User: The target is an archaeal Nmd3 N-terminal domain-containing protein: MAELTVPHSDYFEGVLQLRGGTDEIRTWIVKRVKKDGKALITKIKKVRNGHDFYFSDQHYLQSFGKKLKQTFPGVLKASRKLHTQHRVTSKILYRVNVLFKPIPFRKEQIITLRGDKVKLLAFGQTAQIQYEKSGKKKNISLEQLMTARS
The starting binder is a nanobody, numbered sequentially along its chain: QVQLVESGGSLVQPGGSLRLSCAASGRTSSISMMGWFRQAPGKEREFVAAILLGFAYTNYADSAKGRFTLSRDNTKNTVYLQMNSLKPDDTAVYYCAAGETIFLENPEPAVDYWGQGTQVTVSS
Where do they meet?

Reply: All structures and binding outcomes here come from computed models of the pair, not from measurements. The site spans a target helix carrying Asp23, Arg26, Thr27, Val30, Lys31 and Lys34, strand residues Thr42 to Lys46, His51 and Phe53, and loop residues Ser9, Asp10, Leu40 and Ile41.

The binder's CDR2 lies against the helix, with its Phe55 reaching between helix and strands. CDR3 runs along the target's strand around Ile44. The best design so far serves as the template for each variant.

User: Where does the G54D, A56L variant stand against the starting template in predicted binding?

Reply: Ahead, so it becomes the template. Both CDR2 positions keep their backbone hydrogen bonds, to the target's Arg26 and Thr27. Asp54 adds a salt bridge to Lys46 and hydrogen-bonds and packs with His51, while Leu56 extends the packing from Thr27 to Asp23. The added contacts plausibly outweigh CDR3's lost links to Thr42 and Ser9, but neither replacement can be credited alone.

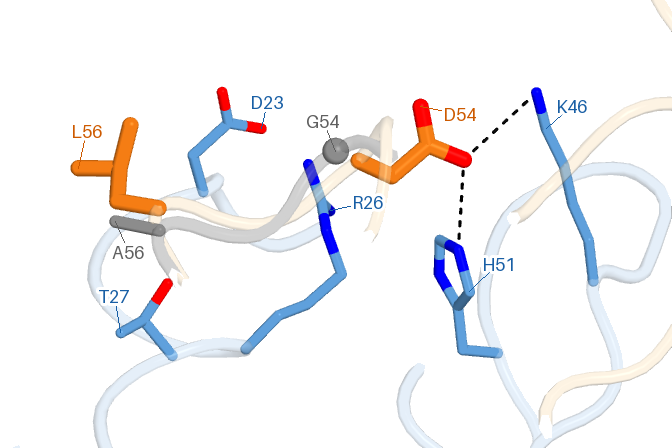
G54D and A56L near the target's Arg26, Thr27, Lys46 and His51, with old side chains gray, new ones orange and target residues blue. These views use one predicted model apiece and draw its polar contacts as dashes; the discussion ignores those that don't recur across predictions.

User: For I102F, which way does predicted binding move?

Reply: Sharply downward. In CDR3, Ile102 packs against the target's Ile44 and shares a backbone hydrogen bond with it. Phenylalanine keeps the bond but loses the packing, and the binder's Tyr57 leaves Lys31. A new salt bridge from the binder's Arg72 to Asp23 does not compensate. The ring probably fits poorly where a compact, branched side chain sits well.

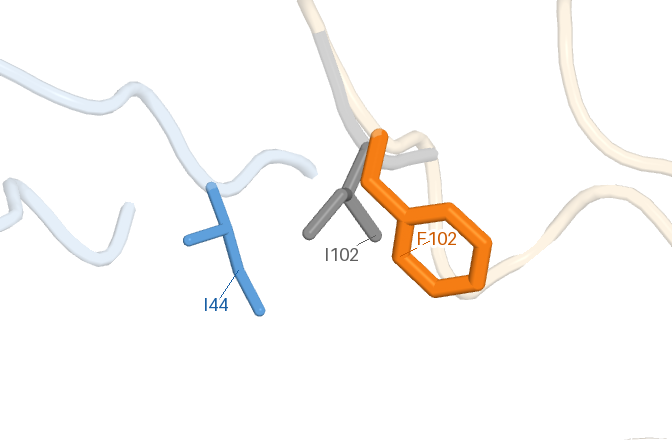
I102F beside the target's Ile44.

User: Is F103L expected to make the binder engage more strongly?

Reply: No, about as strongly, so Phe103 stays. Leucine packs on the target's Lys43 just as phenylalanine does, suggesting that this contact needs no aromatic ring.

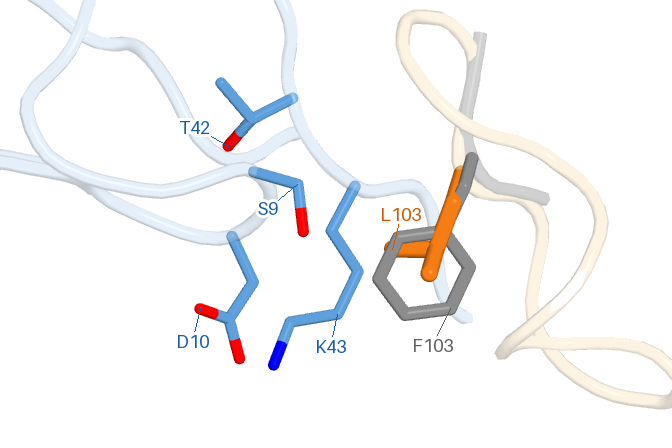
F103L with the target's Asp10 and Lys43.

User: Suppose Y57F and T101V are present. Is this a poorer binder in the models?

Reply: No, about as good, and the template stands. Tyr57 rests on the target's Val30 and Lys31, whereas Phe57 finds no lasting contact. In CDR3, Val101 keeps threonine's packing on Lys43 and adds Lys45. Loss and gain may cancel, or both may be minor.

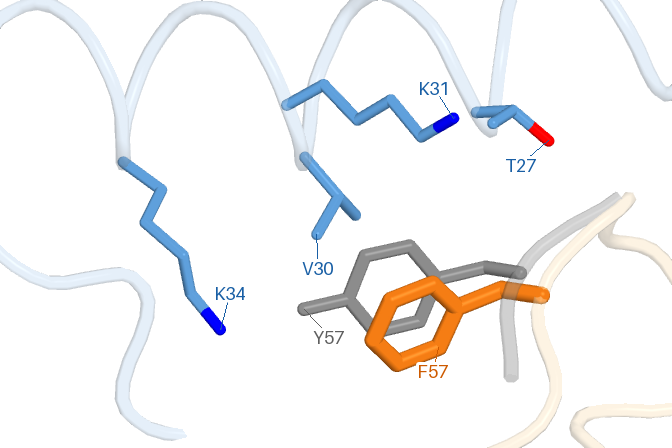
Y57F near the target's Val30 and Lys31.

User: Where does D54L with F103T land in the predictions?

Reply: On par with the template, which is retained. Leu54 gives up the salt bridge to the target's Lys46 and the hydrogen bond to His51, but packs on both and keeps the backbone bond to Arg26. Thr103 still rests on Lys43. Packing can apparently stand in for charge pairing at 54.

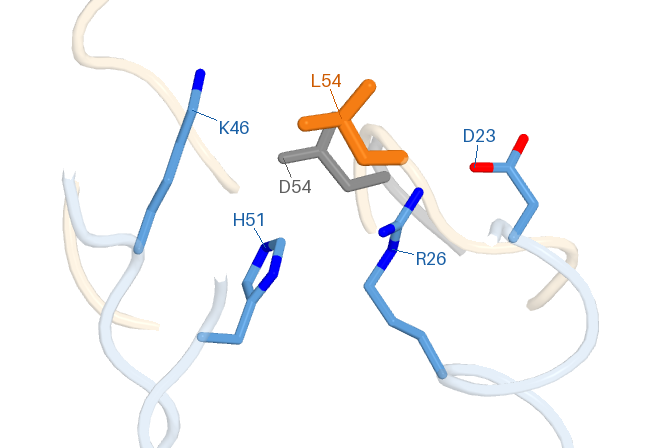
D54L among the target's Arg26, Lys46 and His51.

User: Is predicted binding enhanced by L56M with I102N?

Reply: No, greatly diminished. The models settle on no reliable arrangement, so the new contacts are unknown. Putting polar asparagine against the target's hydrophobic Ile44 is a plausible cause, but the methionine replacing Leu56 beside Asp23 and Thr27 could contribute.

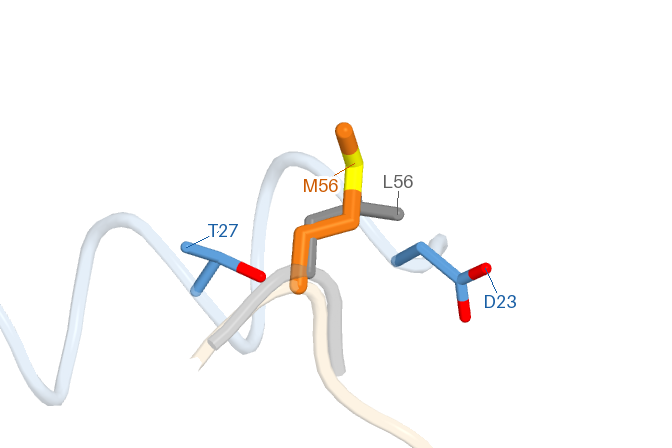
L56M beside the target's Asp23 and Thr27.

User: How does F55W compare with the template in modelled binding?

Reply: Far behind. Phe55 nestles among the target's Arg26, Val30, Ile44, His51 and Phe53. Tryptophan loses Val30, Ile44 and Phe53, instead touching Asp23 and hydrogen-bonding to Thr27. The binder shifts, breaking the backbone bonds from its Asp54 and Leu56. The larger ring seems too big for this largely hydrophobic pocket.

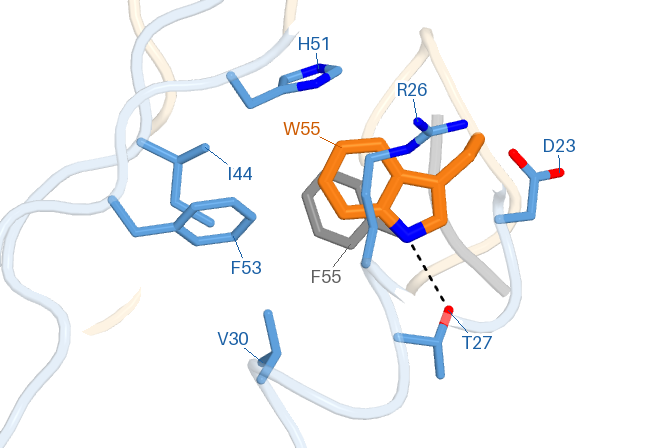
F55W with the target's Arg26, Val30, Ile44, His51 and Phe53.

User: What direction does the prediction take for D54G with F55M?

Reply: Steeply downward. Gly54 keeps only the backbone bond to the target's Arg26. Met55 reaches Arg26, Ile44 and Phe53 but misses Val30 and His51, and regained CDR3 contacts with Thr42 and Ser9 do not make up for it. A flexible chain may fill the pocket less well than a flat ring, though losing Asp54 could also matter.

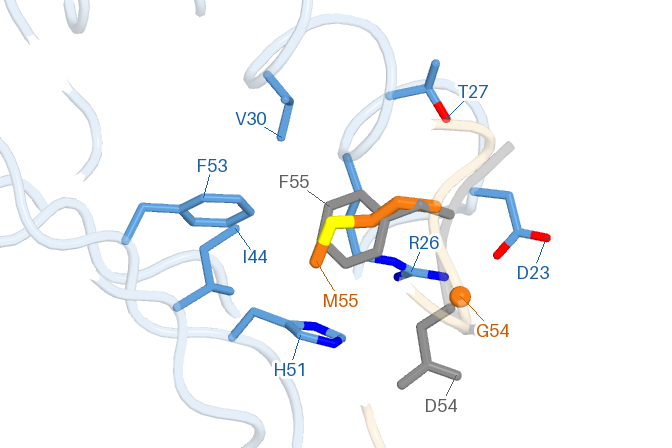
F55M and D54G near the target's Arg26, Val30, Ile44, His51 and Phe53.

User: Will L104Q strengthen the modelled interaction?

Reply: No, it weakens it. In the template, CDR3's Leu104 lies against the target's Val30, Ile41 and Ile44. Glutamine only grazes Ile41 and Thr42, and the binder's Tyr57 loses Val30 too. A polar amide is probably a poor cover for this hydrophobic patch.

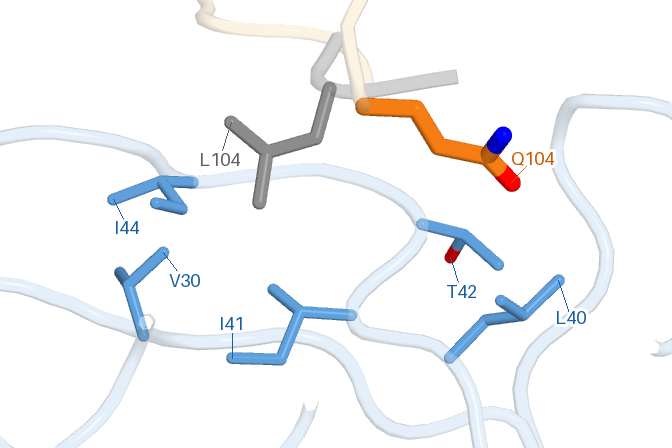
L104Q near the target's Val30, Ile41, Thr42 and Ile44.

User: With S32Y and T101A, would the predicted binder be poorer?

Reply: Yes, much poorer, with no dependable docking. Ser32 in CDR1 only brushes the target's Lys46, while Thr101 packs on Lys43. Tyrosine might crowd the interface, or alanine might remove useful support, but the pair cannot be separated.

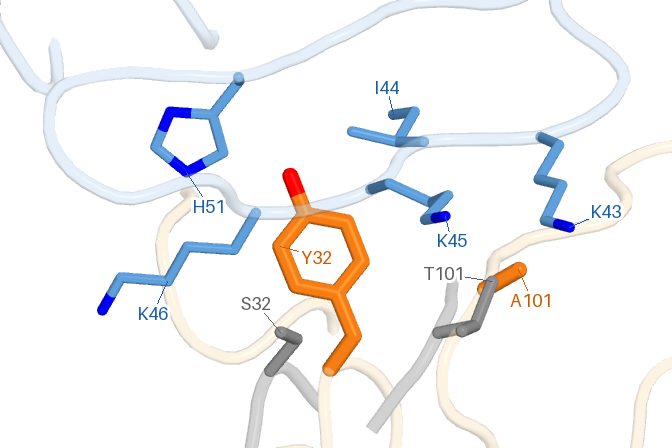
T101A and S32Y along the target's Lys43 to Lys46.

User: Where do the models place F55W combined with F103W?

Reply: Far below the template, and without a trustworthy binding position. Trp55 is already damaging alone, so this says little about whether Trp103 could rest on the target's Lys43 as phenylalanine does.

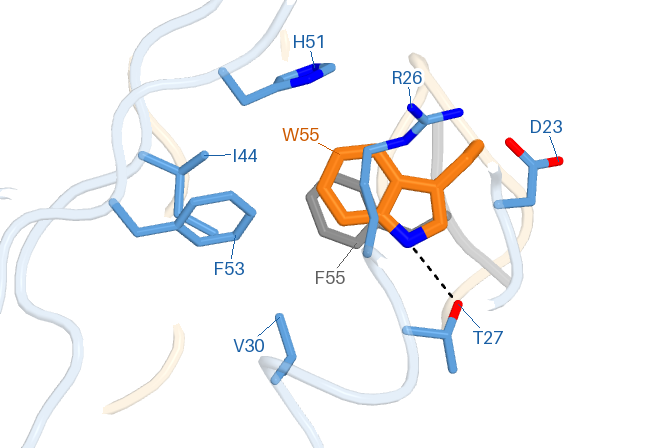
F55W near the target's Val30, Ile44 and Phe53.

User: Does D54Y with L56G enhance computed binding?

Reply: No, it falls greatly, and no convincing complex emerges. Tyrosine may be too bulky for aspartate's place by the target's Lys46 and His51. Glycine removes the side chain facing Asp23 and Thr27 and may loosen CDR2. Either could be responsible.

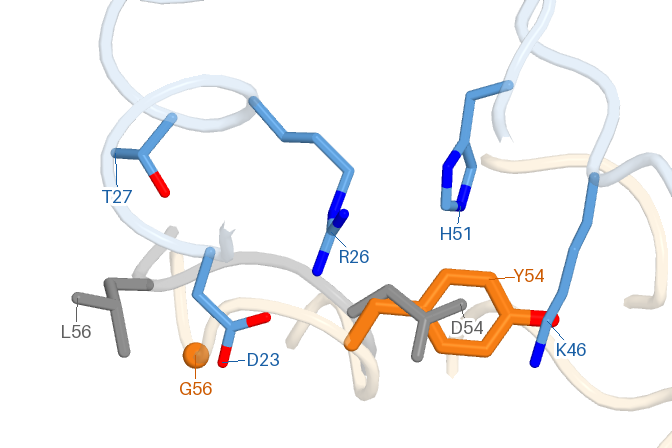
D54Y and L56G laid onto the template's pose, near the target's Asp23, Thr27, Lys46 and His51.

User: Where does P109K stand against the template in predicted binding?

Reply: Ahead, and it is carried forward. Pro109 in CDR3 has no persistent contact with the target. Lysine forms a salt bridge with the target's Asp10 and a hydrogen bond to Ser9. Its long, positive side chain suits this acidic, polar loop, which likely explains the gain.

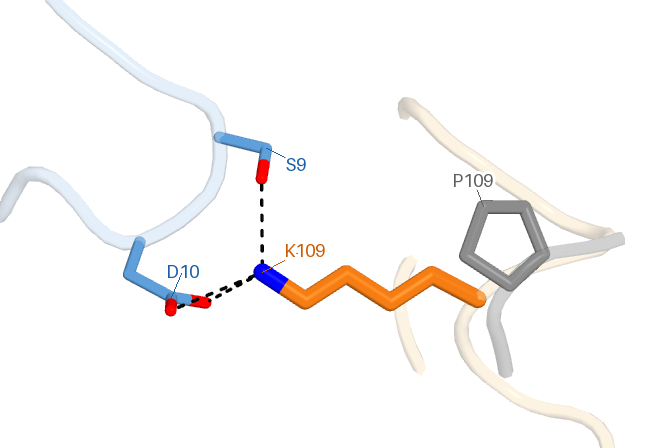
P109K with the target's Ser9 and Asp10.

User: Which way do Y57W and E105Y move the binding prediction?

Reply: Neither way, so they are not kept. Trp57 adds the target's Lys34 to tyrosine's contacts with Val30 and Lys31, and Tyr105 in CDR3 packs on Leu40 as glutamate does. Meanwhile the binder's Phe55 loses His51 and its Leu104 loses Ile44, perhaps offsetting the extra reach.

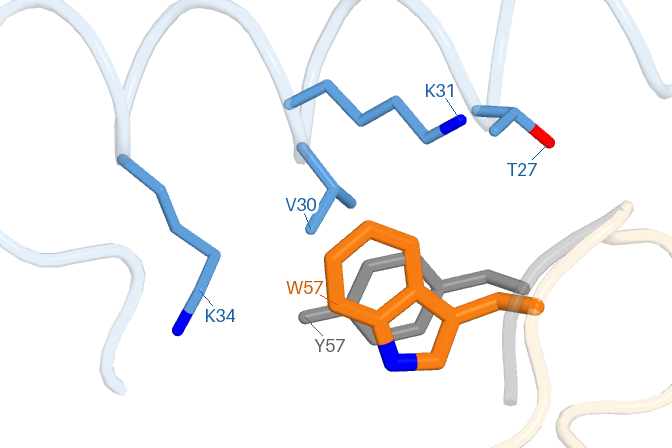
Y57W beside the target's Val30, Lys31 and Lys34.

User: Are F103Y and A110G predicted to give stronger engagement?

Reply: Yes, stronger, and both join the template. Tyr103 keeps the packing on the target's Lys43 and adds a hydrogen bond to Asp10, which phenylalanine's ring cannot make. Neither alanine nor glycine at 110 holds a contact with the target. The new bond is an appealing explanation, but glycine could also help by altering CDR3's flexibility.

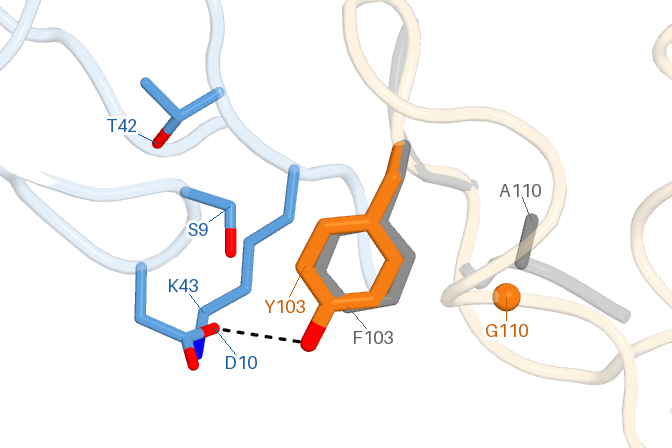
F103Y and A110G, with the target's Asp10 and Lys43.

User: Suppose L56V is present. Is the binder expected to be poorer?

Reply: No, about as good, and Leu56 remains. Valine keeps the packing on the target's Asp23 and the backbone bond to Thr27. Packing on Thr27 disappears, as does a backbone bond from the binder's Ser29 to Lys46, apparently at little cost.

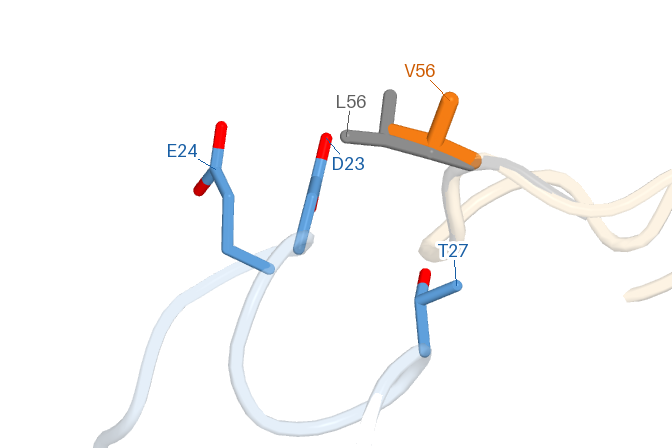
L56V beside the target's Asp23 and Thr27.

User: Where does D54Q with L56D land in modelled binding?

Reply: On par, leaving the template unchanged. Gln54 packs on the target's His51 but loses the hydrogen bond to it and the salt bridge to Lys46. Asp56 loses leucine's packing. Both backbone bonds, to Arg26 and Thr27, survive. These side-chain contacts seem dispensable here, so they do not fully explain the earlier gain from G54D and A56L.

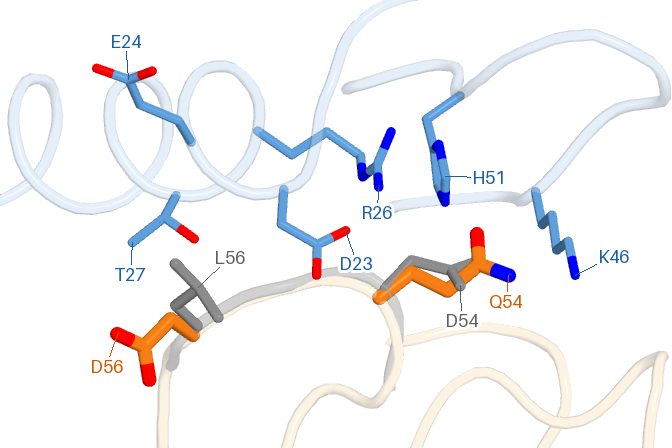
D54Q and L56D near the target's Arg26, Thr27, Lys46 and His51.

User: Which design comes out best overall?

Reply: The one carrying G54D, A56L, F103Y, P109K and A110G. It is predicted to bind far better than the start, with a confidently modelled interface.
Its sequence is: QVQLVESGGSLVQPGGSLRLSCAASGRTSSISMMGWFRQAPGKEREFVAAILLDFLYTNYADSAKGRFTLSRDNTKNTVYLQMNSLKPDDTAVYYCAAGETIYLENPEKGVDYWGQGTQVTVSS

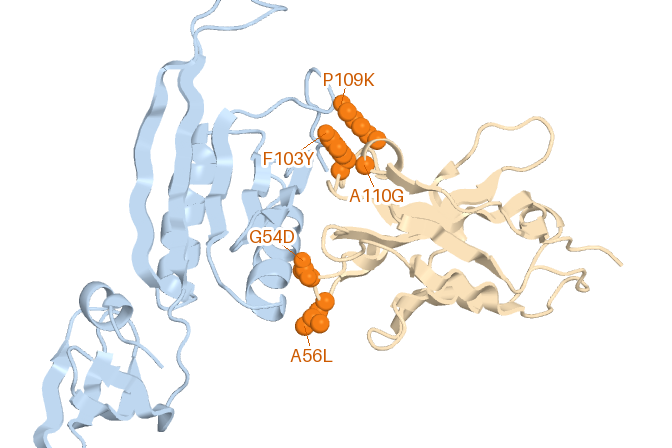
The whole final complex, with the target pale blue, the binder pale orange and side chains that differ from the start as orange spheres.

User: What does this target want from a binder?

Reply: The predictions favor a closely fitted hydrophobic core: the binder's Phe55 in the pocket by the target's Val30, Ile44 and Phe53, a branched Ile102 against Ile44, and Leu104 over Ile41 and Ile44. Backbone hydrogen bonds from binder positions 54, 56 and 102 frame that core.

At the edge, they favor polar partners for the target's Asp10: a positive Lys109, and Tyr103 in company with Gly110. Binder positions 54 and 56 accept several medium-sized side chains, and 57, 103 and 105 also tolerate change.

They argue against tryptophan at 55, phenylalanine at 102 and glutamine at 104. The pairs L56M with I102N, D54G with F55M, S32Y with T101A, and D54Y with L56G are also disfavored, though blame within each remains unresolved.